# Editing a minibinder against a LytR attenuator from Actinomycetospora

The starting design is a 73-residue minibinder that sits, mainly through its loops, against the LytR cell envelope-related transcriptional attenuator from Actinomycetospora. All structures and binding effects here are computed, not measured.

Target sequence, possibly a single domain: MGPPMGPSIAPGAADAGPPAVTSAVTVRVYNNSTIIGLADRAADELRRRGWNVVEVGNYPYGVIPVSTVYFRVGTEEEHAARVLAEQFGVRAMPRFEGIRDASPGLILIATRDWGAGTG

Starting binder: QLDLNSNNTLGLNVTTEDGIKLKAKMKADGDTATIYIYQDGKLVVTKEVPIPKDAKEIELTEEEVLKYYKEAQ

The predicted pose of the binder on its target:
């Protein structure tokens, strides 16, 4: 049994906008660097801002020049990607061919520059 | 298809002064990181190193790959 919750002034529930963009999509976070732990750190930072990170892993192909969040064109992911990109100072781009058919949701590929824009 | 385990690194391509092309990967498991170095697709070095206590991140560098490759020759 938790502590009693005191009464609160009803917030302006009518002022609540649509559900937060962070709950509208999932995010998968991948490491494209030689630093073990980078994608885990990025995922923790995203989760602290309310993003639903459902997978953390490695993207072992090529070198992506800067951290980038990828979205499916023509879906709600595009707006979500731009919000995420602004929050963390990363690039937002449409999915490229190599990840085109991956599961729905945002794909954040983090590189060595992760954190440079989050000042 | 993306496949993953966050306790591995991207493969690091390294070329020695003699022009030998190597590919290296690192995998962390508990208190130990294991470095794998491949030459022409063949595993030629396996090196285990301790993970420093309280380390949050571990980077595999070209200098380390060259060091361990030379030690194994």
């Amino acid at each position: 049994m938790g502590p009693p919750m005191g009464p609160s002034i009803a917030p302006g529930a009518a002022d609540a906008g649509p559900p937060a963009v962070t709950s509208a999509v999932t995010v998968r976070v991948y490491n494209n660097s030689t630093i073990i732990g980078l994608a885990d750190r990025a995922a923790d930072e995203l989760r602290r801002r309310g993003w639903n990170v459902v997978e953390v892993g490695n993207y072992p192909y090529g070198v992506i020049p800067v951290s980038t969040v990828y979205f499916r064109v023509g879906t709600e992911e595009e707006h979500a990607a731009r919000v995420l990109a602004e929050q963390f100072g990363v690039r937002a781009m449409p999915r490229f061919e190599g990840i085109r058919d991956a599961s729905p949701g945002l794909i954040l590929i983090a590189t060595r520059d992760w954190g440079a824009g989050t000042g | 298809q993306l496949d993953l385990n966050s306790n591995n690194t991207l493969g690091l391509n390294v070329t020695t002064e003699d022009g030998i092309k190597l590919k290296a990967k690192m995998k962390a498991d508990g208190d130990t990181a294991t470095i794998y170095i491949y030459q022409d697709g063949k595993l030629v070095v396996t090196k285990e190193v301790p993970i420093p206590k309280d380390a949050k991140e571990i980077e595999l560098t070209e200098e380390e790959v060259l060091k361990y490759y030379k030690e194994a020759q």

The binder's N-terminal loop runs across the target, with L2 against target Y30, Y59 and I99, and backbone hydrogen bonds from N5 and N8 to target N58. Binder L10, I58 and L60 pair backbone to backbone with target S33, I36 and T34, respectively. Binder M26 and A28 cover target I36, while binder E57 and E59 form salt bridges with target R41 and R112.

Each mutant carries edits to the binder and is compared with the parent, the best design up to that point.

## N8H + I58T + E59D

It would seem that N8H + I58T + E59D lowers predicted affinity. In the parent, N8 and I58 hydrogen-bond to target N58 and I36, and E59 pairs with target R112. The shorter aspartate may fall short of that arginine, but the mutant cannot be placed reliably and no edit is isolated.

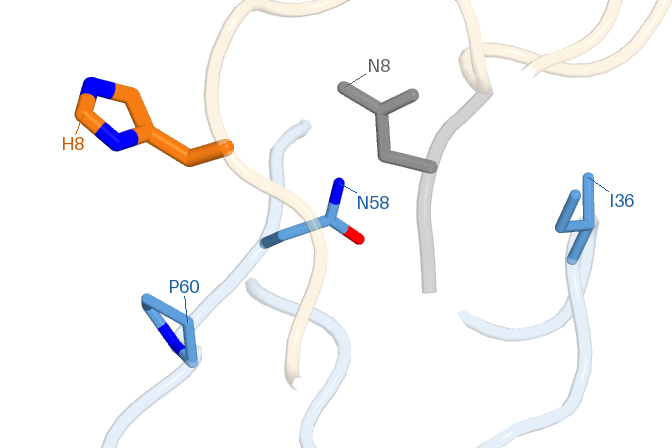
N8H overlaid on the parent's pose near target I36, N58 and P60, with the old side chain gray, the new one orange and target residues blue. Only one of the repeated predictions is pictured each time, with dashes for its possible hydrogen bonds; the description keeps to bonds found in a majority of the models.

## K23L

The edit is K23L, and the computed outcome is a large improvement. Neither residue at this second-strand position keeps a lasting contact with the target. The binder nevertheless shifts: L2 leaves target Y30, Y59 and I99 for a backbone hydrogen bond with target D101, and L4 moves onto target I99. The effect is presumably indirect, perhaps through the binder's own packing. K23L is carried forward.

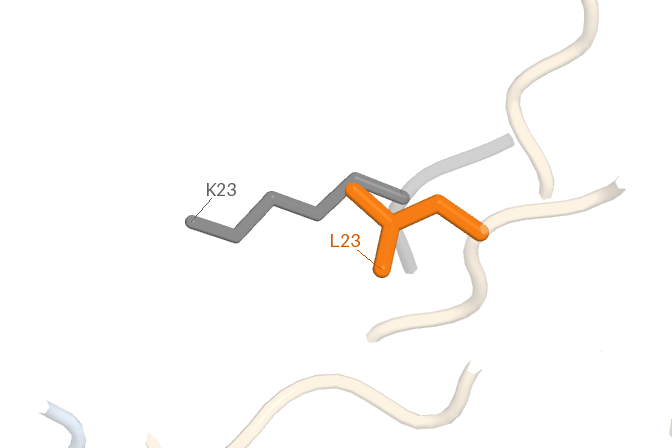
K23L, with no target residue near enough to show.

## L10V

Put simply, L10V is predicted to make the binder stick more tightly. Valine keeps leucine's packing on target N32, S33 and P60 and adds a backbone bond to target S33 that the parent lacks. A shorter side chain may let the two loops approach more closely. In the shifted pose, L2 releases target D101, L4 meets target G37, and N5 reaches target D40 and V56. L10V is retained.

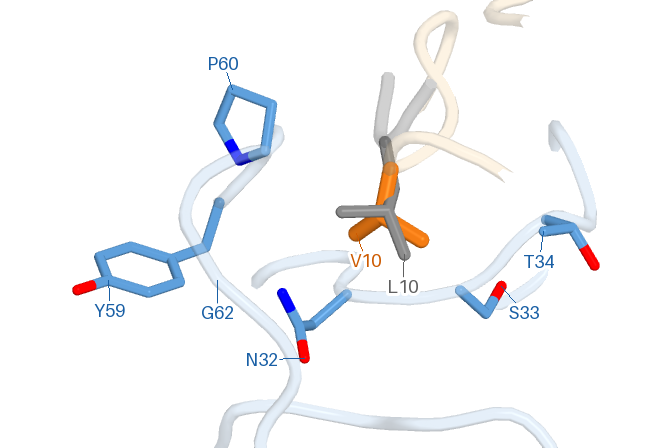
L10V among target N32, S33, T34 and P60.

## N7P

N7P appears to leave modelled affinity much lower. The loop residue N7 hydrogen-bonds to target N58 through both backbone and side chain, whereas proline only grazes it. The binder moves, and L4 and N5 lose their contacts with target G37, D40 and V56. This parent's pose probably depends on the asparagine's bonds.

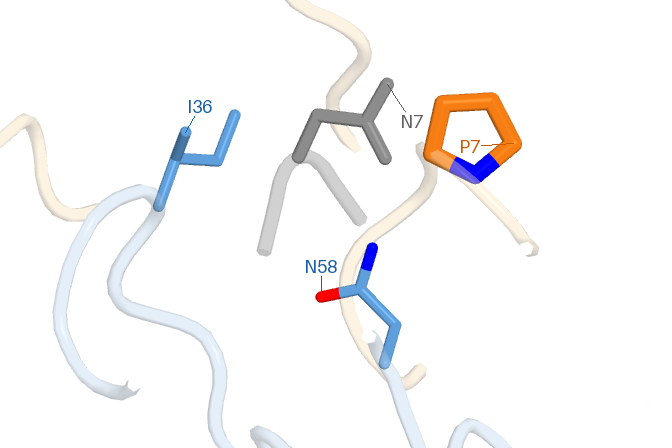
N7P beside target I36 and N58.

## N7D + T9V

With N7D + T9V, the predicted outcome is a steep decline. Aspartate removes the side-chain hydrogen-bond donor facing target N58, and valine removes a hydroxyl beside target T34 and I36. No dependable pose emerges, and the two effects cannot be separated.

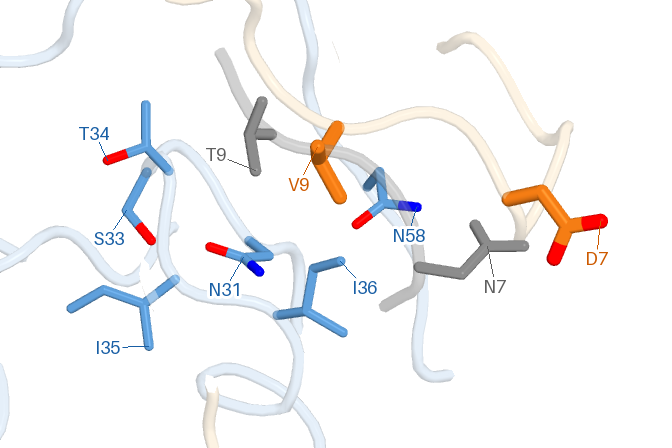
N7D + T9V near target N31, T34, I36 and N58.

## E59R + L60F

In short, E59R + L60F is expected to make the binder hold far less tightly. In this parent, E59 rests on target I35 and L60 pairs with the backbone of target T34. The mutant's position is uncertain. A positive charge near target R112, the bulk of phenylalanine, or both could be responsible.

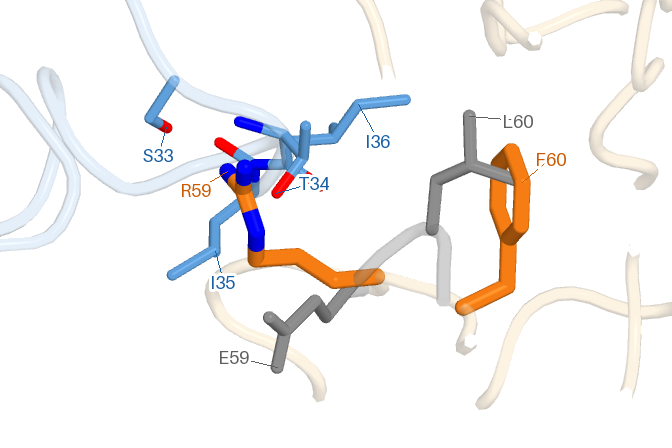
E59R + L60F overlaid on the parent's pose by target S33, T34, I35 and I36.

## G11V

G11V seems to reduce predicted affinity. The loop glycine has no persistent target contact, and valine merely brushes target T34 and P60. As the binder shifts, T9 gains a bond to target N58, but L4 and N5 leave target G37, D40 and V56. The loop may need a backbone shape that glycine adopts more easily.

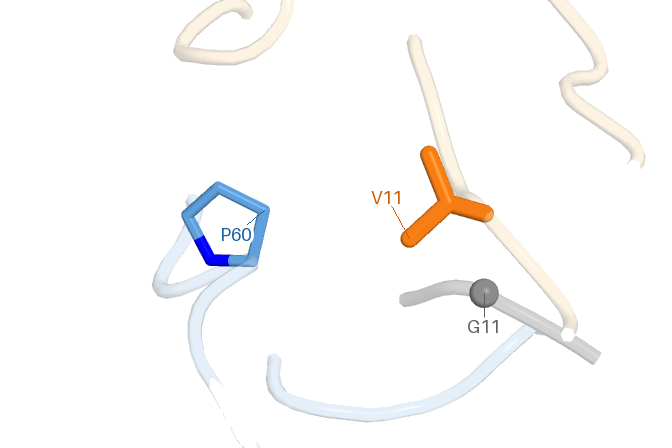
G11V next to target P60.

## L12V + A28D

For L12V + A28D, the computed result is a large decline. Position 12, in the first strand, still touches target T34, and position 28, in the second, still touches target I36. However, aspartate sets a charge against that hydrophobic isoleucine, a plausible cost that cannot be separated from the trimming of L12. The pose shifts, again displacing L4 and N5.

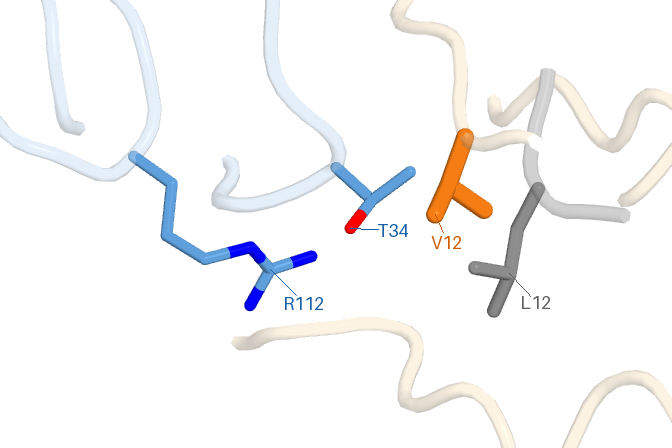
L12V with target T34 and R112.

## N8T + I58M

Simply stated, N8T + I58M tightens predicted binding. Threonine gives up the backbone bonds from N8 to target N31 and N58, while methionine preserves the pairing with target I36. The binder repositions, and L2 regains its backbone bond to target D101 and packs against it. That anchor may outweigh the losses, though neither edit can be credited alone. Both enter the parent.

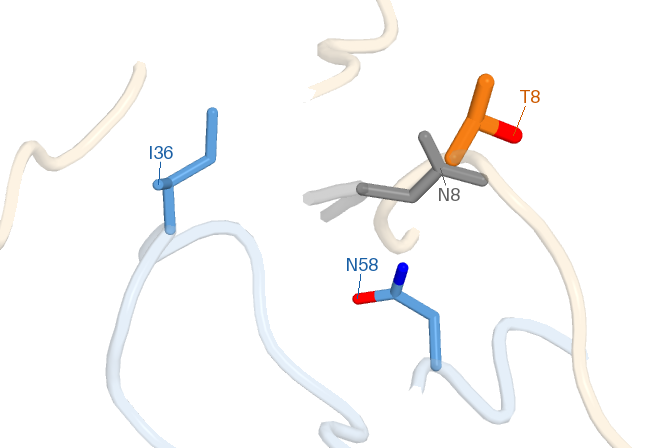
N8T near target I36 and N58.

## G11V + M58L

It would seem that G11V + M58L leaves computed affinity far lower. Valine now presses on target P60, leucine maintains the backbone bond to target I36, and the altered pose pulls L2 off target D101. G11V is the likelier cause, since it is also unfavorable alone in an earlier parent.

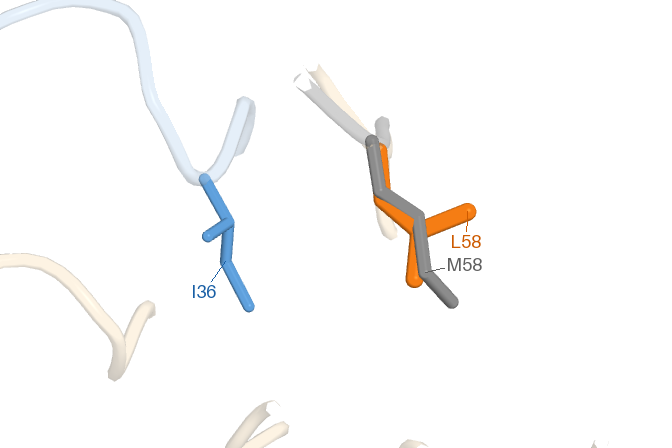
M58L against target I36.

## L2K

The edit L2K brings essentially no change in predicted binding. Lysine keeps the backbone bond to target D101 but loses leucine's packing there, and no salt bridge appears. This suggests that the main chain matters most at position 2. The parent keeps leucine.

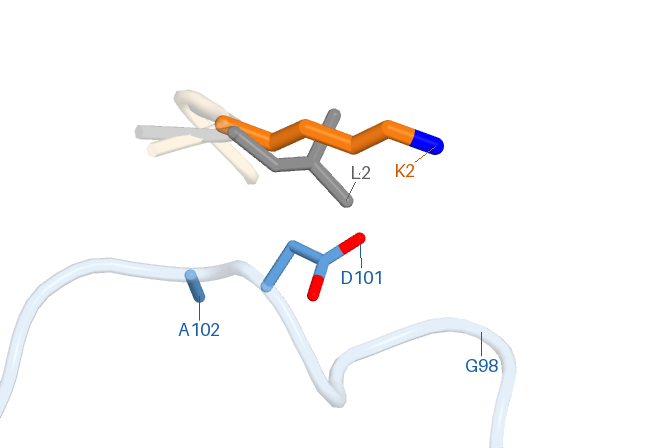
L2K beside target G98, D101 and A102.

## E59I

Put simply, E59I makes the modelled binder stick much less tightly. In the parent, E59 lies on target I35 and forms a salt bridge with target R112. Isoleucine is hydrophobic enough for the first role but cannot fill the second, and no reliable pose is found. The charge therefore appears important.

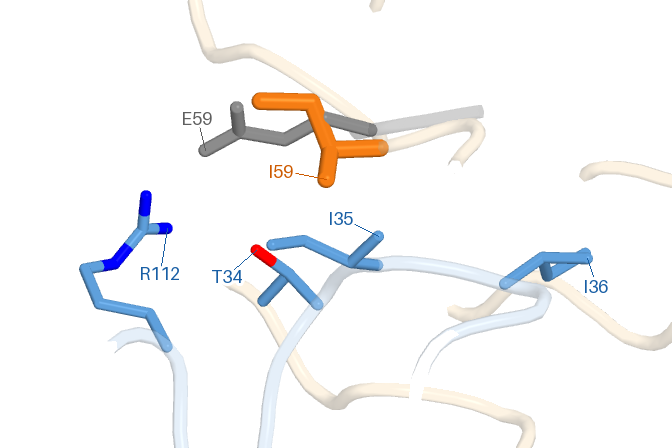
E59I overlaid on the parent's pose by target T34, I35, I36 and R112.

## E59K

E59K appears to lower predicted affinity sharply. Lysine offers a long chain for target I35, but would turn attraction to target R112 into repulsion. The mutant again has no trustworthy placement, consistent with a need for glutamate's negative charge.

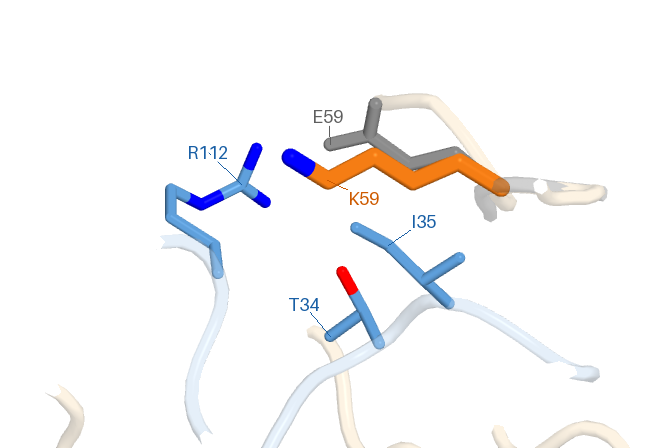
E59K overlaid on the parent's pose by target T34, I35 and R112.

## L12F + I51L

With L12F + I51L, the expected outcome is a large decline. Phenylalanine packs on target T34, which L12 only skims, while V10 loses its own contact with that threonine. Loop position 51 touches target I36 lightly before and after. The ring may crowd the neighboring loop, although I51L could contribute.

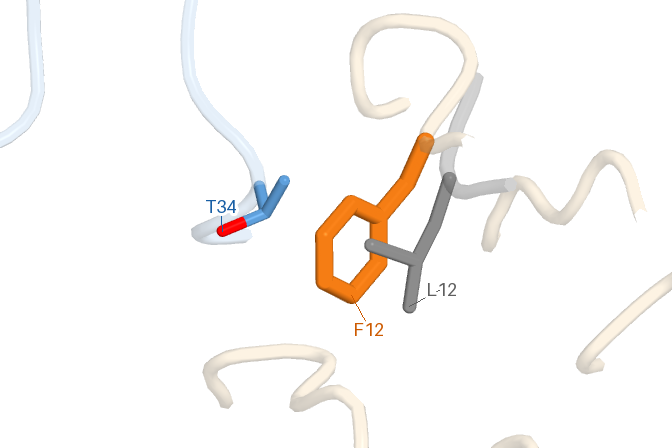
L12F against target T34.

## L12Y

In brief, L12Y greatly loosens predicted binding. Tyrosine also packs on target T34, and L60 gains a bond to that residue. However, L2 loses its backbone bond to target D101, and L4 and S6 lose packing on target I107 and N58. An aromatic ring here seems to add local contact at the expense of the N-terminal loop.

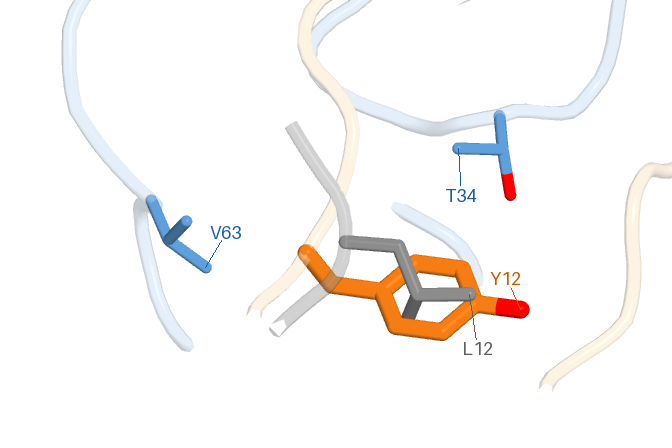
L12Y near target T34 and V63, with the parent overlaid on the mutant's pose.

## Q1V + M26N

Q1V + M26N seems to leave modelled affinity lower. Valine still contacts target S103 and asparagine still contacts target I36, but V10 loses its backbone bond to target S33. A short polar amide is probably a poorer partner for isoleucine than methionine is, though the edits are not tested separately.

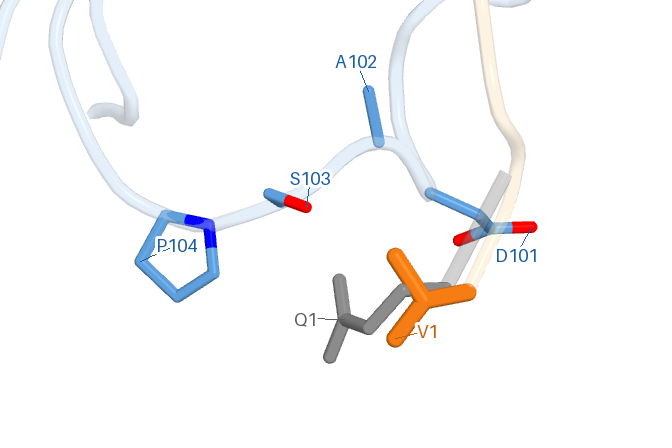
Q1V beside target D101, A102, S103 and P104.

## L4S + L12N + E57D

For L4S + L12N + E57D, the predicted result is a severe decline. In the parent, L4 nestles among target Y30, Y59, I99, A102 and I107, a largely hydrophobic patch that serine would fill poorly. Asparagine replaces a leucine near target T34, and aspartate shortens the reach toward target R41. The pose is unresolved, and any of these edits could be responsible.

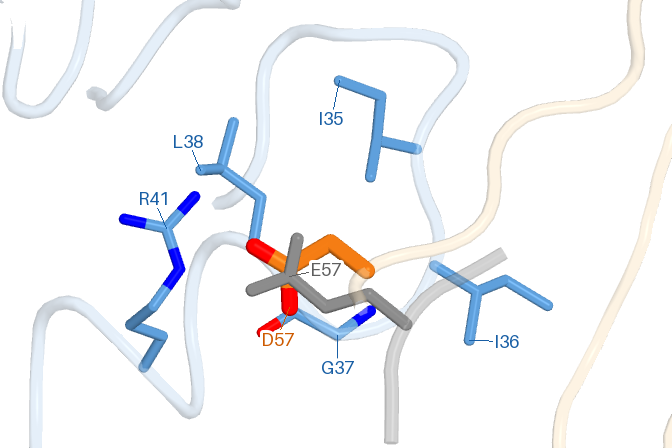
E57D overlaid on the parent's pose near target I36, G37, L38 and R41.

## N7P + E17D + E64M

Put simply, N7P + E17D + E64M is predicted to make the binder hold more tightly. In this parent N7 hardly meets target N58, so proline has little to disrupt, unlike in the earlier N7P mutant. P7 instead forms a backbone bond to target N58, necessarily through its carbonyl, and V10 gains packing on target V63. Loop position 17 and helix position 64 stay away from the interface, but indirect contributions cannot be excluded. All three edits are kept.

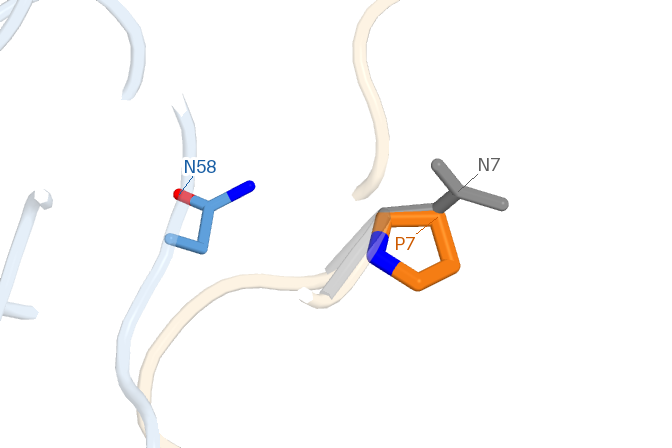
N7P next to target N58.

## T9V + M58L

It would seem that T9V + M58L leaves computed affinity about where it was. Valine packs on target T34 and I36, where threonine makes only glancing contacts, and leucine preserves the backbone pairing with target I36. Meanwhile, P7 loses its bond to target N58 and L2 its packing on target D101. Gains and losses may cancel, and the parent stands.

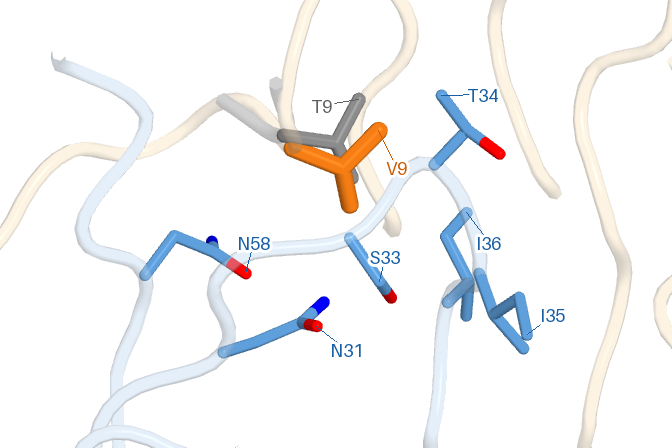
T9V among target S33, T34, I36 and N58.

## The final design

The best design carries N7P + N8T + L10V + E17D + K23L + I58M + E64M. It is predicted to bind far better than the start, with a confidently modelled interface.

Final binder: QLDLNSPTTVGLNVTTDDGIKLLAKMKADGDTATIYIYQDGKLVVTKEVPIPKDAKEMELTEEMVLKYYKEAQ

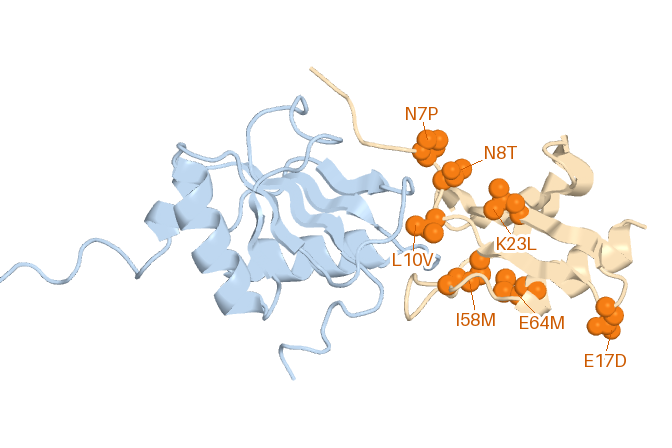
The final complex, with the target pale blue, the binder pale orange and side chains that differ from the start as orange spheres.

## What the target wants from a binder

The predictions favor backbone pairing with the target's loops: binder positions 10, 58 and 60 with target S33, I36 and T34, position 6 with target N58, and position 2 with target D101. Side chains seem fairly interchangeable at positions 2 and 58, while compact valine is preferred to leucine at 10. Proline at 7 depends on the pose, appearing acceptable only where asparagine is not already bonded to target N58.

The favored designs place leucine at 4 in the patch around target Y30, Y59, I99 and I107, nonpolar residues at 26, 28 and 51 over target I36, and glutamates at 57 and 59 opposite target R41 and R112. Among these, only E59 is supported by single edits. Leucine at 23 is strongly favored despite lying outside the interface.

The predictions argue against losing the negative charge at 59, replacing G11 with valine, or putting an aromatic ring at 12. Less certainly, because those edits come in combinations, they also disfavor polar residues at 4, 26 and 28.